# Nanobody replacements against an HMA domain-containing protein

The target is an HMA domain-containing protein from an endosymbiont of Galathealinum brachiosum.

Target sequence: MSEQHYFRINGLNDESCVLKIEKALQAKSGVESFEIDFESEMAFIKSELSAEEISRVIDKEGYNAILIPE

Starting nanobody, numbered sequentially: QVQLVESGGGSVQAGGSLRLSCAASGQTDSVAAMGWFRQAPGKEREGVAALGRFTGKTYYADSVKGRFTVSLDNAKNTVYLQMNSLKPEDTALYYCAAGQFSGYDYLDPEYYDYWGQGTQVTVSA

Computed backbone of the complex, before any changes:
Amino acid sequence: MSEQHYFRINGLNDESCVLKIEKALQAKSGVESFEIDFESEMAFIKSELSAEEISRVIDKEGYNAILIPE
Amino acid sequence: QVQLVESGGGSVQAGGSLRLSCAASGQTDSVAAMGWFRQAPGKEREGVAALGRFTGKTYYADSVKGRFTVSLDNAKNTVYLQMNSLKPEDTALYYCAAGQFSGYDYLDPEYYDYWGQGTQVTVSA
Repeated sequence: MSEQHYFRINGLNDESCVLKIEKALQAKSGVESFEIDFESEMAFIKSELSAEEISRVIDKEGYNAILIPE
Repeated sequence: QVQLVESGGGSVQAGGSLRLSCAASGQTDSVAAMGWFRQAPGKEREGVAALGRFTGKTYYADSVKGRFTVSLDNAKNTVYLQMNSLKPEDTALYYCAAGQFSGYDYLDPEYYDYWGQGTQVTVSA
């Protein structure tokens, strides 16, 4: 069952960082959709994966993903 | 899967206005961005205006800034393009597009997974 999660992403130094995160999330099975905004450093992610699993995907690329409570 | 249906195209004289509509149906929960693209004969498709569904941010090509406005009605899953002060160079087939994955460049057509059939806009001098 897909759920929507909101993250703040630390470590975004330039807009090309968004591309790395996009590619990592698109490659992960179970990620249904996302929007990543460089200026606000936020990510909106709809996925079958848990928030913890999603944050690990982002963290593996060298960034720090912090779940924002609803 | 997402289906997109455009409407509102037509012919107007330069200086006129048109409002395009694009109704989305299907698995619209998975749409992260919606946008408008256009293609004139012999030219590549180009981004015109787009909107991020989470952020609400809008993006415009330089050639349409101040004249076109994109907006979204989430309750109806419908994106609009208000086109004012139309010029002959705005003549093109206008496409609505929706994408599941957005962030880097909302006016890049490669970010969009679903496309409408297009609606013709013709602006006469």

All structures and effects on binding described here are computed, and none has been tested by experiment.

## Trial 1: Phe101→Tyr

Phe101, in the binder's CDR3, lies against target Gln26, Glu32, Ser33 and Phe34. Replacing it with tyrosine leaves the prediction essentially unchanged. The new ring keeps all these neighbors except Glu32, so the hydroxyl seems to be accommodated without adding anything. The starting design remains the running best.

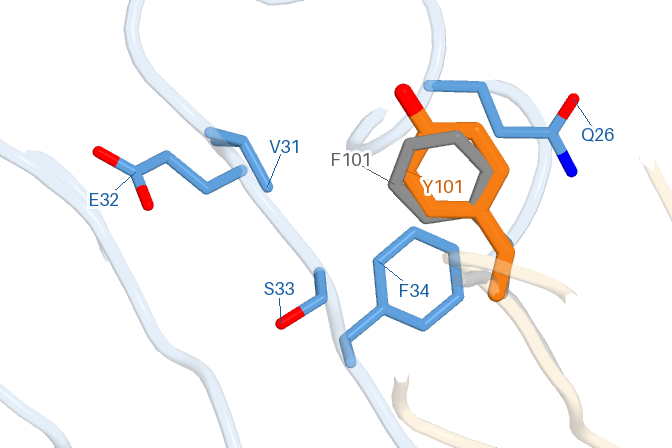
Phe101→Tyr beside target Gln26 and Val31 to Phe34, with the old side chain gray, the new one orange and target residues blue. Here and below, any dashes link polar atoms that lie close in one sampled model; the text goes by what most predictions agree on, which may be fewer bonds.

## Trial 2: Tyr106→Arg

Tyr106 in CDR3 rests on Glu35, a strand residue of the target, and hydrogen-bonds to it. With arginine here, the predicted effect is positive. Arg106 forms a salt bridge with Glu35 and a hydrogen bond to the target backbone at Ile36, while binder Ser102 gains contact with Glu35. A long, positive side chain probably suits this acidic surface better than a neutral phenol. Arg106 is carried forward into the running best.

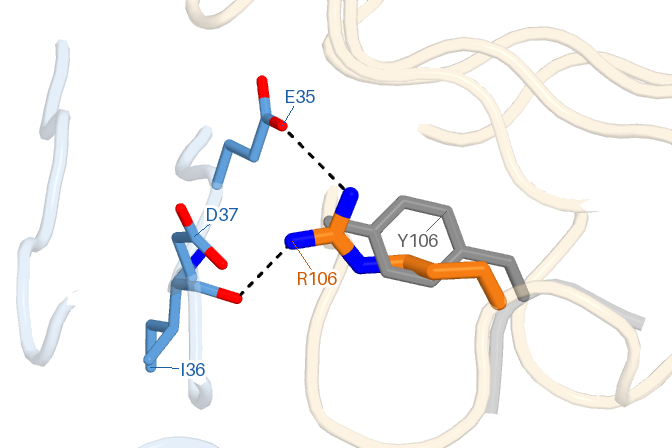
Tyr106→Arg with target Glu35, Ile36 and Asp37.

## Trial 3: Tyr111→Phe

Binder Tyr111, also in CDR3, touches and hydrogen-bonds to Glu22 on a target helix. The phenylalanine variant comes out behind in the prediction. Its ring contacts target Leu19 instead, and binder Phe101 loses touch with target Glu32. The backbone of binder Gly103 picks up a hydrogen bond to Glu22, but that apparently does not make up for the missing hydroxyl.

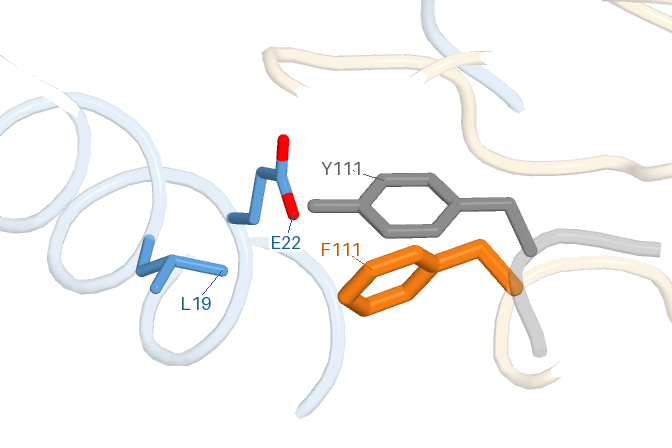
Tyr111→Phe with target Leu19 and Glu22.

## Trial 4: Phe101→Leu

Leucine takes the place of the binder ring that spans target Gln26 and Glu32 to Phe34. The predicted effect is strongly negative. The variant cannot be placed on the target reliably, so there are no new contacts to read. Hydrophobicity alone seems insufficient here, perhaps because a branched chain cannot reproduce the ring's flat face.

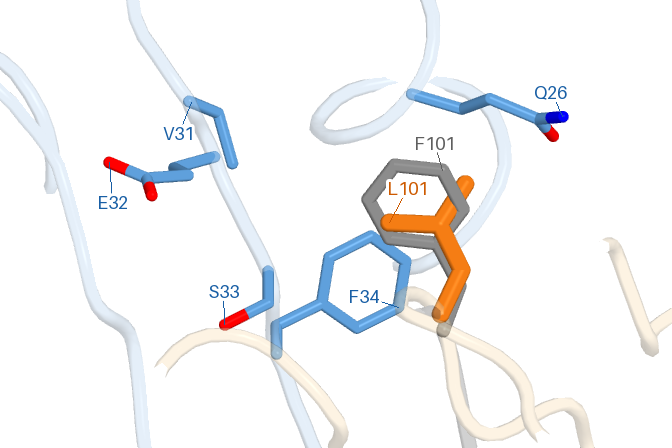
Phe101→Leu with target Gln26 and Val31 to Phe34.

## Trial 5: Lys57→Asn

Lys57 in the binder's CDR2 lies along target Asp37 and forms salt bridges with Asp37 and Glu39. For asparagine, the predicted effect is negative. Asn57 manages a hydrogen bond to Asp37, but the salt bridges are gone. Elsewhere, binder Ser30 gains a backbone hydrogen bond with target Ser33, and binder Arg106 fits less closely against target Glu35. Losing reach and positive charge beside these carboxylates is the likely cost.

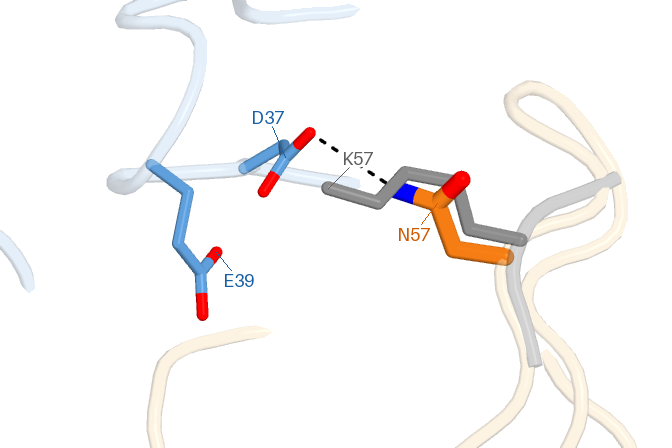
Lys57→Asn with target Asp37 and Glu39.

## Trial 6: Gly52→Asn

Gly52 in CDR2 only grazes target Glu35. Given an asparagine there, the design falls far behind in the prediction. No dependable binding arrangement emerges. So faint a contact explains little, but glycine may allow a close approach or a loop shape that the larger residue disrupts.

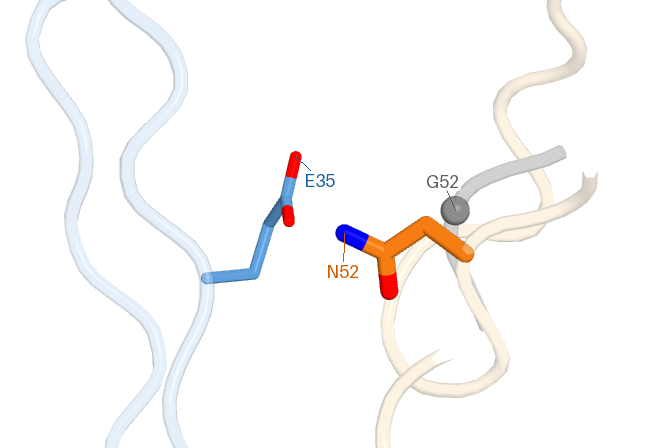
Gly52→Asn with target Glu35.

## Trial 7: Phe54→Leu

The CDR2 ring of Phe54 sits against target Gln4, Phe34, Glu35 and Phe44, all in strands, and its backbone hydrogen-bonds to Glu35. Leucine comes out far behind in the prediction. It keeps the backbone bond and most of the contacts but no longer reaches Gln4. Binder Phe101 and Arg106 also lose close contact with target Glu32 and Glu35, respectively. A flat ring may seat the loop better, although these modest changes hardly explain so large a drop.

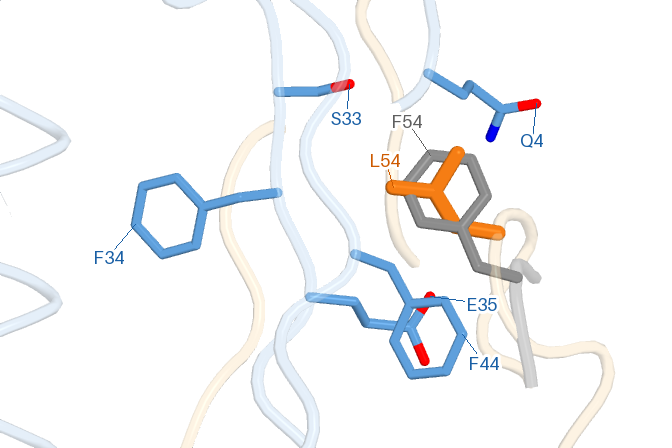
Phe54→Leu with target Gln4, Ser33 to Glu35 and Phe44.

## Trial 8: Thr55→Asp

In the running best, CDR2 residue Thr55 hydrogen-bonds to target Glu35 through both backbone and side chain, and nestles against Glu35 and Phe44. Aspartate has a strongly negative predicted effect. The modelled complex is too uncertain to interpret. Plausibly, the site needs threonine's compact shape and hydroxyl donor, and a carboxylate beside Glu35 would add repulsion.

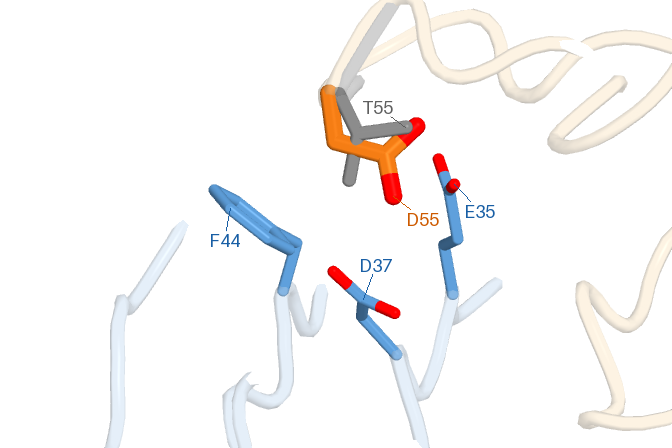
Thr55→Asp, with the variant laid onto the earlier design's pose, beside target Glu35, Asp37 and Phe44.

## Trial 9: Phe101→Asp

Here aspartate replaces the binder phenylalanine that covers target Gln26, Glu32, Ser33 and Phe34. In the prediction, the variant ends up far behind. Its position on the target is unresolved. The replacement removes the ring and puts negative charge near Glu32, and either could contribute.

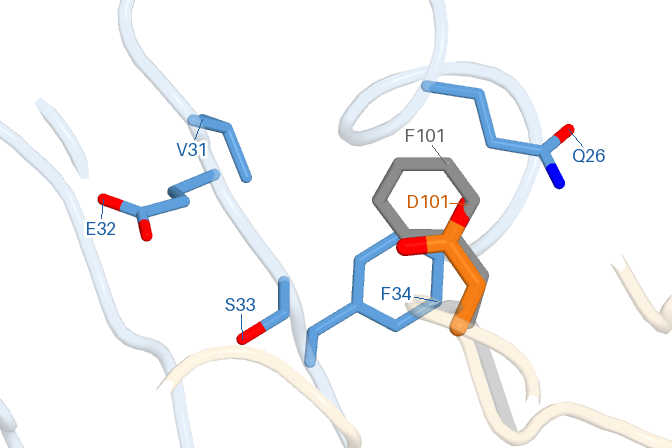
Phe101→Asp with target Gln26 and Val31 to Phe34.

## Trial 10: Phe54→Thr

Binder Phe54, which contacts target Gln4, Phe34, Glu35 and Phe44, now becomes threonine. The predicted effect is negative. Thr54 hydrogen-bonds to Gln4 and keeps the backbone bond to Glu35, but otherwise rests only on Phe44. The CDR3 contacts lost with leucine are lost again. Ring surface is probably what is missing, and the new hydrogen bond may be why threonine suffers less than leucine.

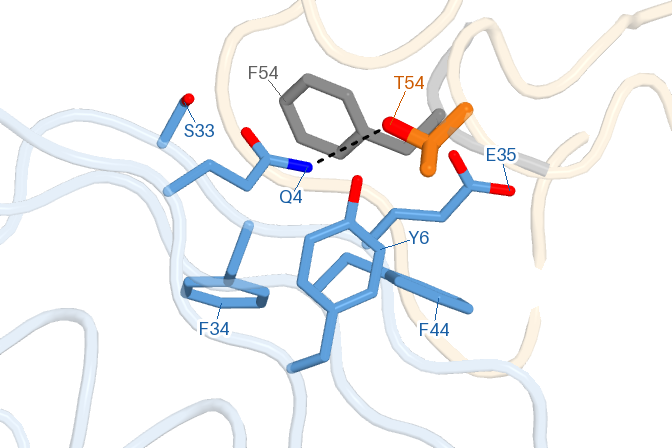
Phe54→Thr with target Gln4, Tyr6, Ser33 to Glu35 and Phe44.

## Trial 11: Ser102→Lys

Ser102 in CDR3 pairs backbone to backbone with target Phe34 and Ile36, as a neighboring strand would, and touches Glu35. With lysine, the predicted effect is strongly negative. No trustworthy complex is obtained. A nearby glutamate evidently does not guarantee that positive charge helps; the charged tip may be hard to accommodate where the backbones meet.

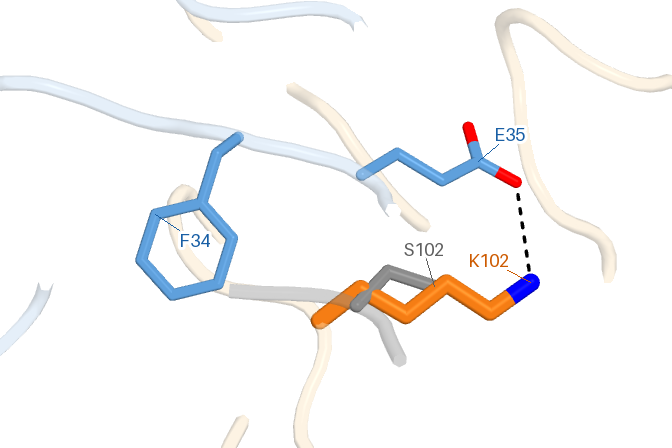
Ser102→Lys with target Phe34 and Glu35.

## Trial 12: Lys57→Pro

Proline replaces the binder lysine that bridges to target Asp37 and Glu39. This variant lands far behind in the prediction. The model finds no convincing placement for it. Like asparagine, proline gives up the charge, but it also removes a backbone NH and restricts the chain, which could distort CDR2.

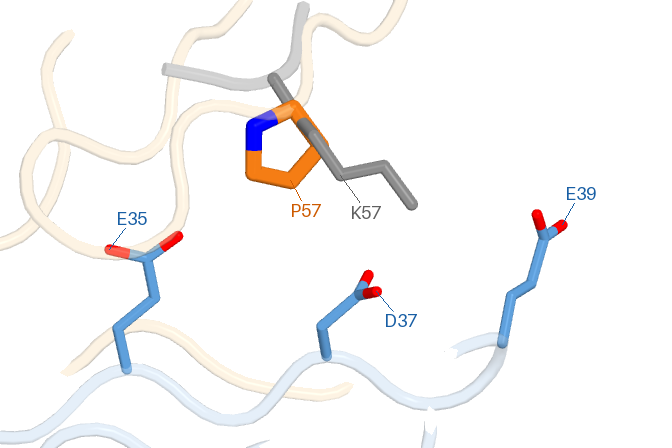
Lys57→Pro with target Glu35, Asp37 and Glu39.

## Trial 13: Ser30→Arg

Ser30 in the binder's CDR1 touches target Glu32. Arginine comes out about level in the prediction. It merely brushes Glu32 and target Ser33 and forms no salt bridge, suggesting a peripheral position where the side chain matters little. The running best keeps serine.

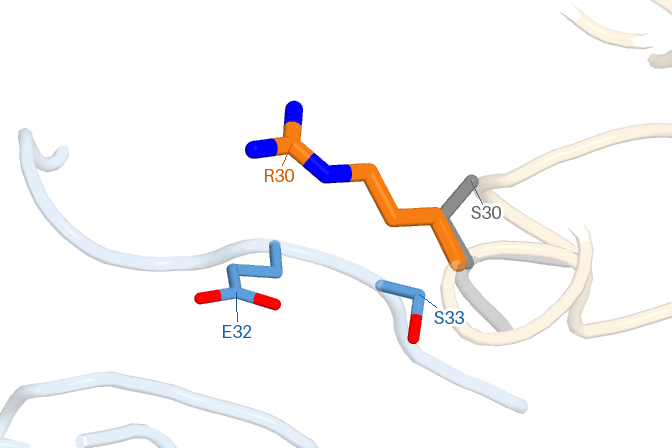
Ser30→Arg with target Glu32 and Ser33.

## Trial 14: Thr55→His

Binder Thr55, hydrogen-bonded to target Glu35 and resting on Phe44, is replaced by histidine. The predicted effect is negative, and large. The variant has no well-defined position on the target. Since histidine is not acidic, repulsion cannot explain both losses at this position, which points to a need for threonine's particular size and bonding geometry.

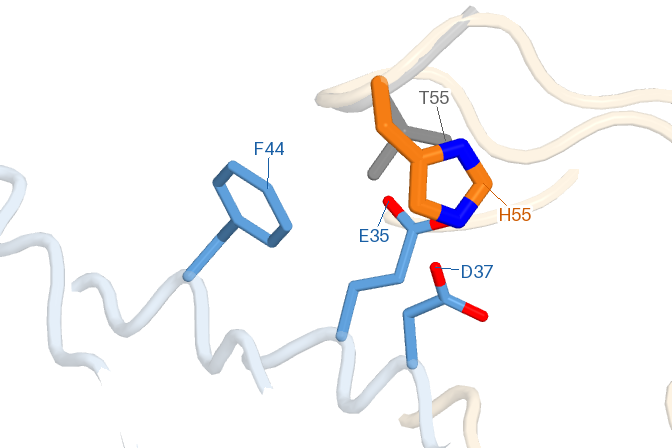
Thr55→His with target Glu35, Asp37 and Phe44.

## Trial 15: Ser102→Leu

Leucine replaces binder Ser102, which touches target Glu35 and pairs with the backbone of Phe34 and Ile36. The design comes out far ahead in the prediction. Leu102 makes the same contacts as serine, so they do not explain the gain, though leucine may fill the space better or favor an extended backbone without bringing lysine's charge.

The surroundings do shift. Binder Arg106 leaves its close fit against target Glu35, lies on Phe38 and takes over the salt bridge to Glu39 from binder Lys57. Binder Phe101 loses contact with target Glu32, and binder Asp105 comes near the like charge of target Glu15. Leu102 joins Arg106 in the running best.

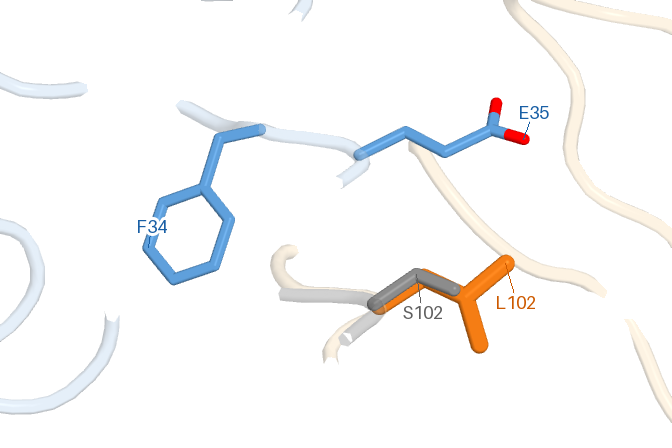
Ser102→Leu with target Phe34 and Glu35.

## Trial 16: Phe101→Ser

In the new running best, binder Phe101 contacts target Gln26, Ser33 and Phe34. Shrinking it to serine has a negative predicted effect. Ser101 hydrogen-bonds to Gln26 and still touches Phe34. CDR1 rearranges too: binder Asp29 trades its backbone bond to target Lys46 for a salt bridge and gains a backbone bond with Ser33, while binder Ser30 leaves target Glu32. These polar gains apparently cannot replace the ring. The loss is milder than with leucine or aspartate, but those were tried without Leu102.

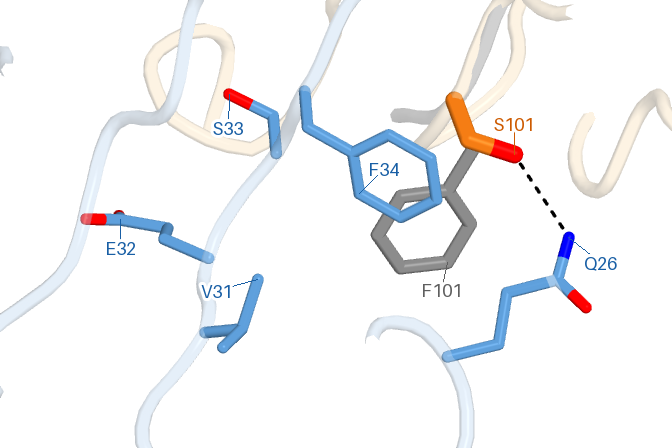
Phe101→Ser with target Gln26 and Val31 to Phe34.

## Trial 17: Phe101→Tyr

Tyrosine is tried again, now beside Leu102, for the binder ring lying on target Gln26, Ser33 and Phe34. The predicted effect is neutral. Tyr101 keeps the same partners, supporting the idea that the aromatic ring is what counts. Phenylalanine stays.

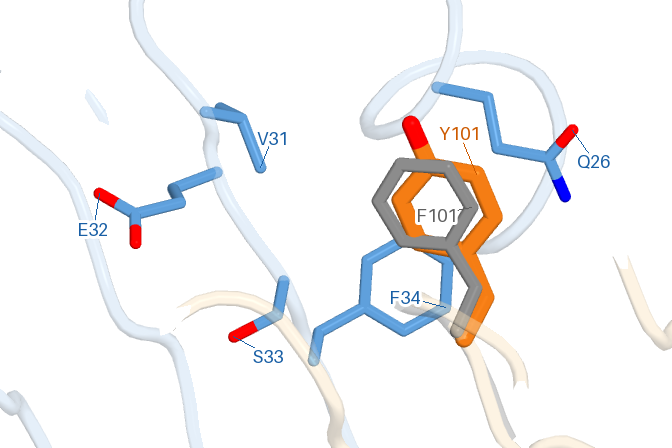
Phe101→Tyr with target Gln26 and Val31 to Phe34.

## Trial 18: Phe54→His

Histidine replaces binder Phe54 against target Gln4, Phe34, Glu35 and Phe44. The prediction puts the two designs roughly even. His54 stays on Glu35 and Phe44, hydrogen-bonds to Glu35, and has backbone bonds with Glu35 and target Tyr6.

Elsewhere, binder Ala32 meets target Glu35, binder Thr55 moves from target Phe44 to Met42, and binder Tyr59 hydrogen-bonds to target Asp37. The binder loses Lys57's salt bridge to Asp37 and Tyr111's hydrogen bond to target Glu22. A flat ring with new polar contacts seems to offset those losses, and the running best is unchanged.

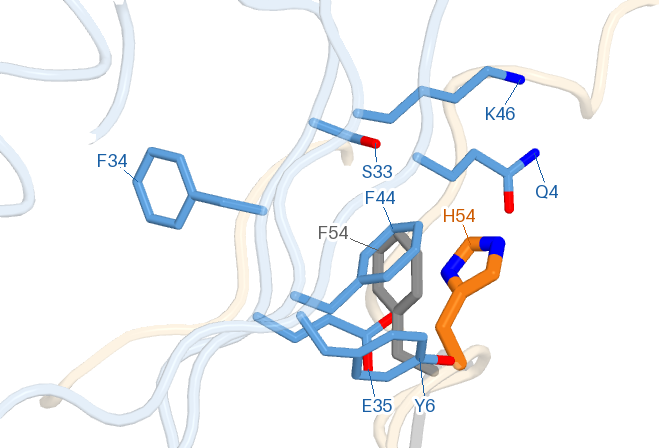
Phe54→His with target Gln4, Tyr6, Ser33 to Glu35, Phe44 and Lys46.

## Trial 19: Ser30→Asp

Binder Ser30, still touching target Glu32, becomes aspartate. There is no appreciable predicted effect. Asp30 forms a salt bridge with target Lys46 but sits near the negative Glu32, and the two may cancel. With arginine also neutral, this position looks permissive, and serine is retained.

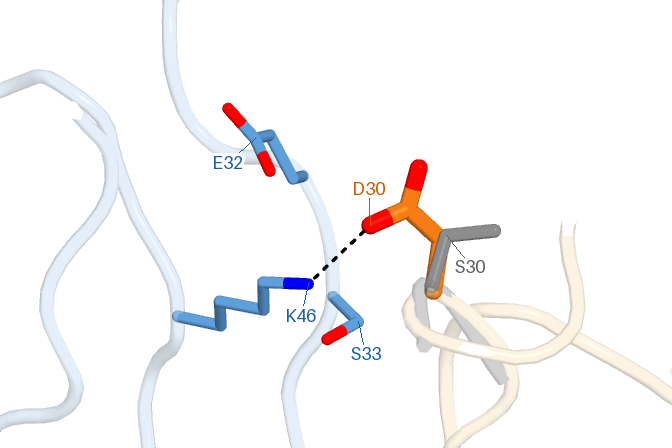
Ser30→Asp with target Glu32, Ser33 and Lys46.

## The design with Tyr106→Arg and Ser102→Leu

The overall best design carries these two replacements. It comes out far ahead of the start in the prediction, with a confidently modelled interface.

Final sequence: QVQLVESGGGSVQAGGSLRLSCAASGQTDSVAAMGWFRQAPGKEREGVAALGRFTGKTYYADSVKGRFTVSLDNAKNTVYLQMNSLKPEDTALYYCAAGQFLGYDRLDPEYYDYWGQGTQVTVSA

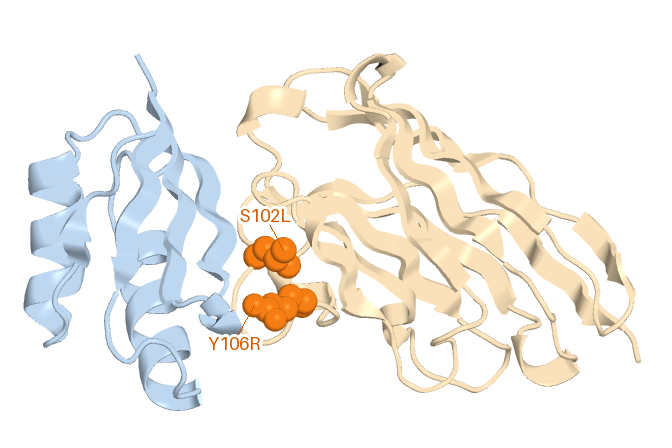
The whole final complex, with the target pale blue, the binder pale orange and the side chains that differ from the start as orange spheres.

## What this target wants from a binder

The predictions favor a binder built around the target strand from Glu32 to Asp37. In CDR3, Gln100 and Leu102 pair with its backbone, and position 102 does best with leucine. In CDR2, Arg53, Phe54 and Thr55 hydrogen-bond to target Glu35.

Flat rings are favored on either side: phenylalanine or tyrosine at binder position 101, and phenylalanine or histidine at 54. Long, positive side chains at binder positions 57 and 106 suit target Asp37 and Glu39. Binder Tyr104 and Tyr111 cover the target's helical face, and 111 does better with its hydroxyl.

The predictions disfavor giving up those rings, removing the charge at binder position 57, putting lysine at 102, or disturbing the compact Gly52 and Thr55. Position 30 tolerates either charge, with no predicted gain.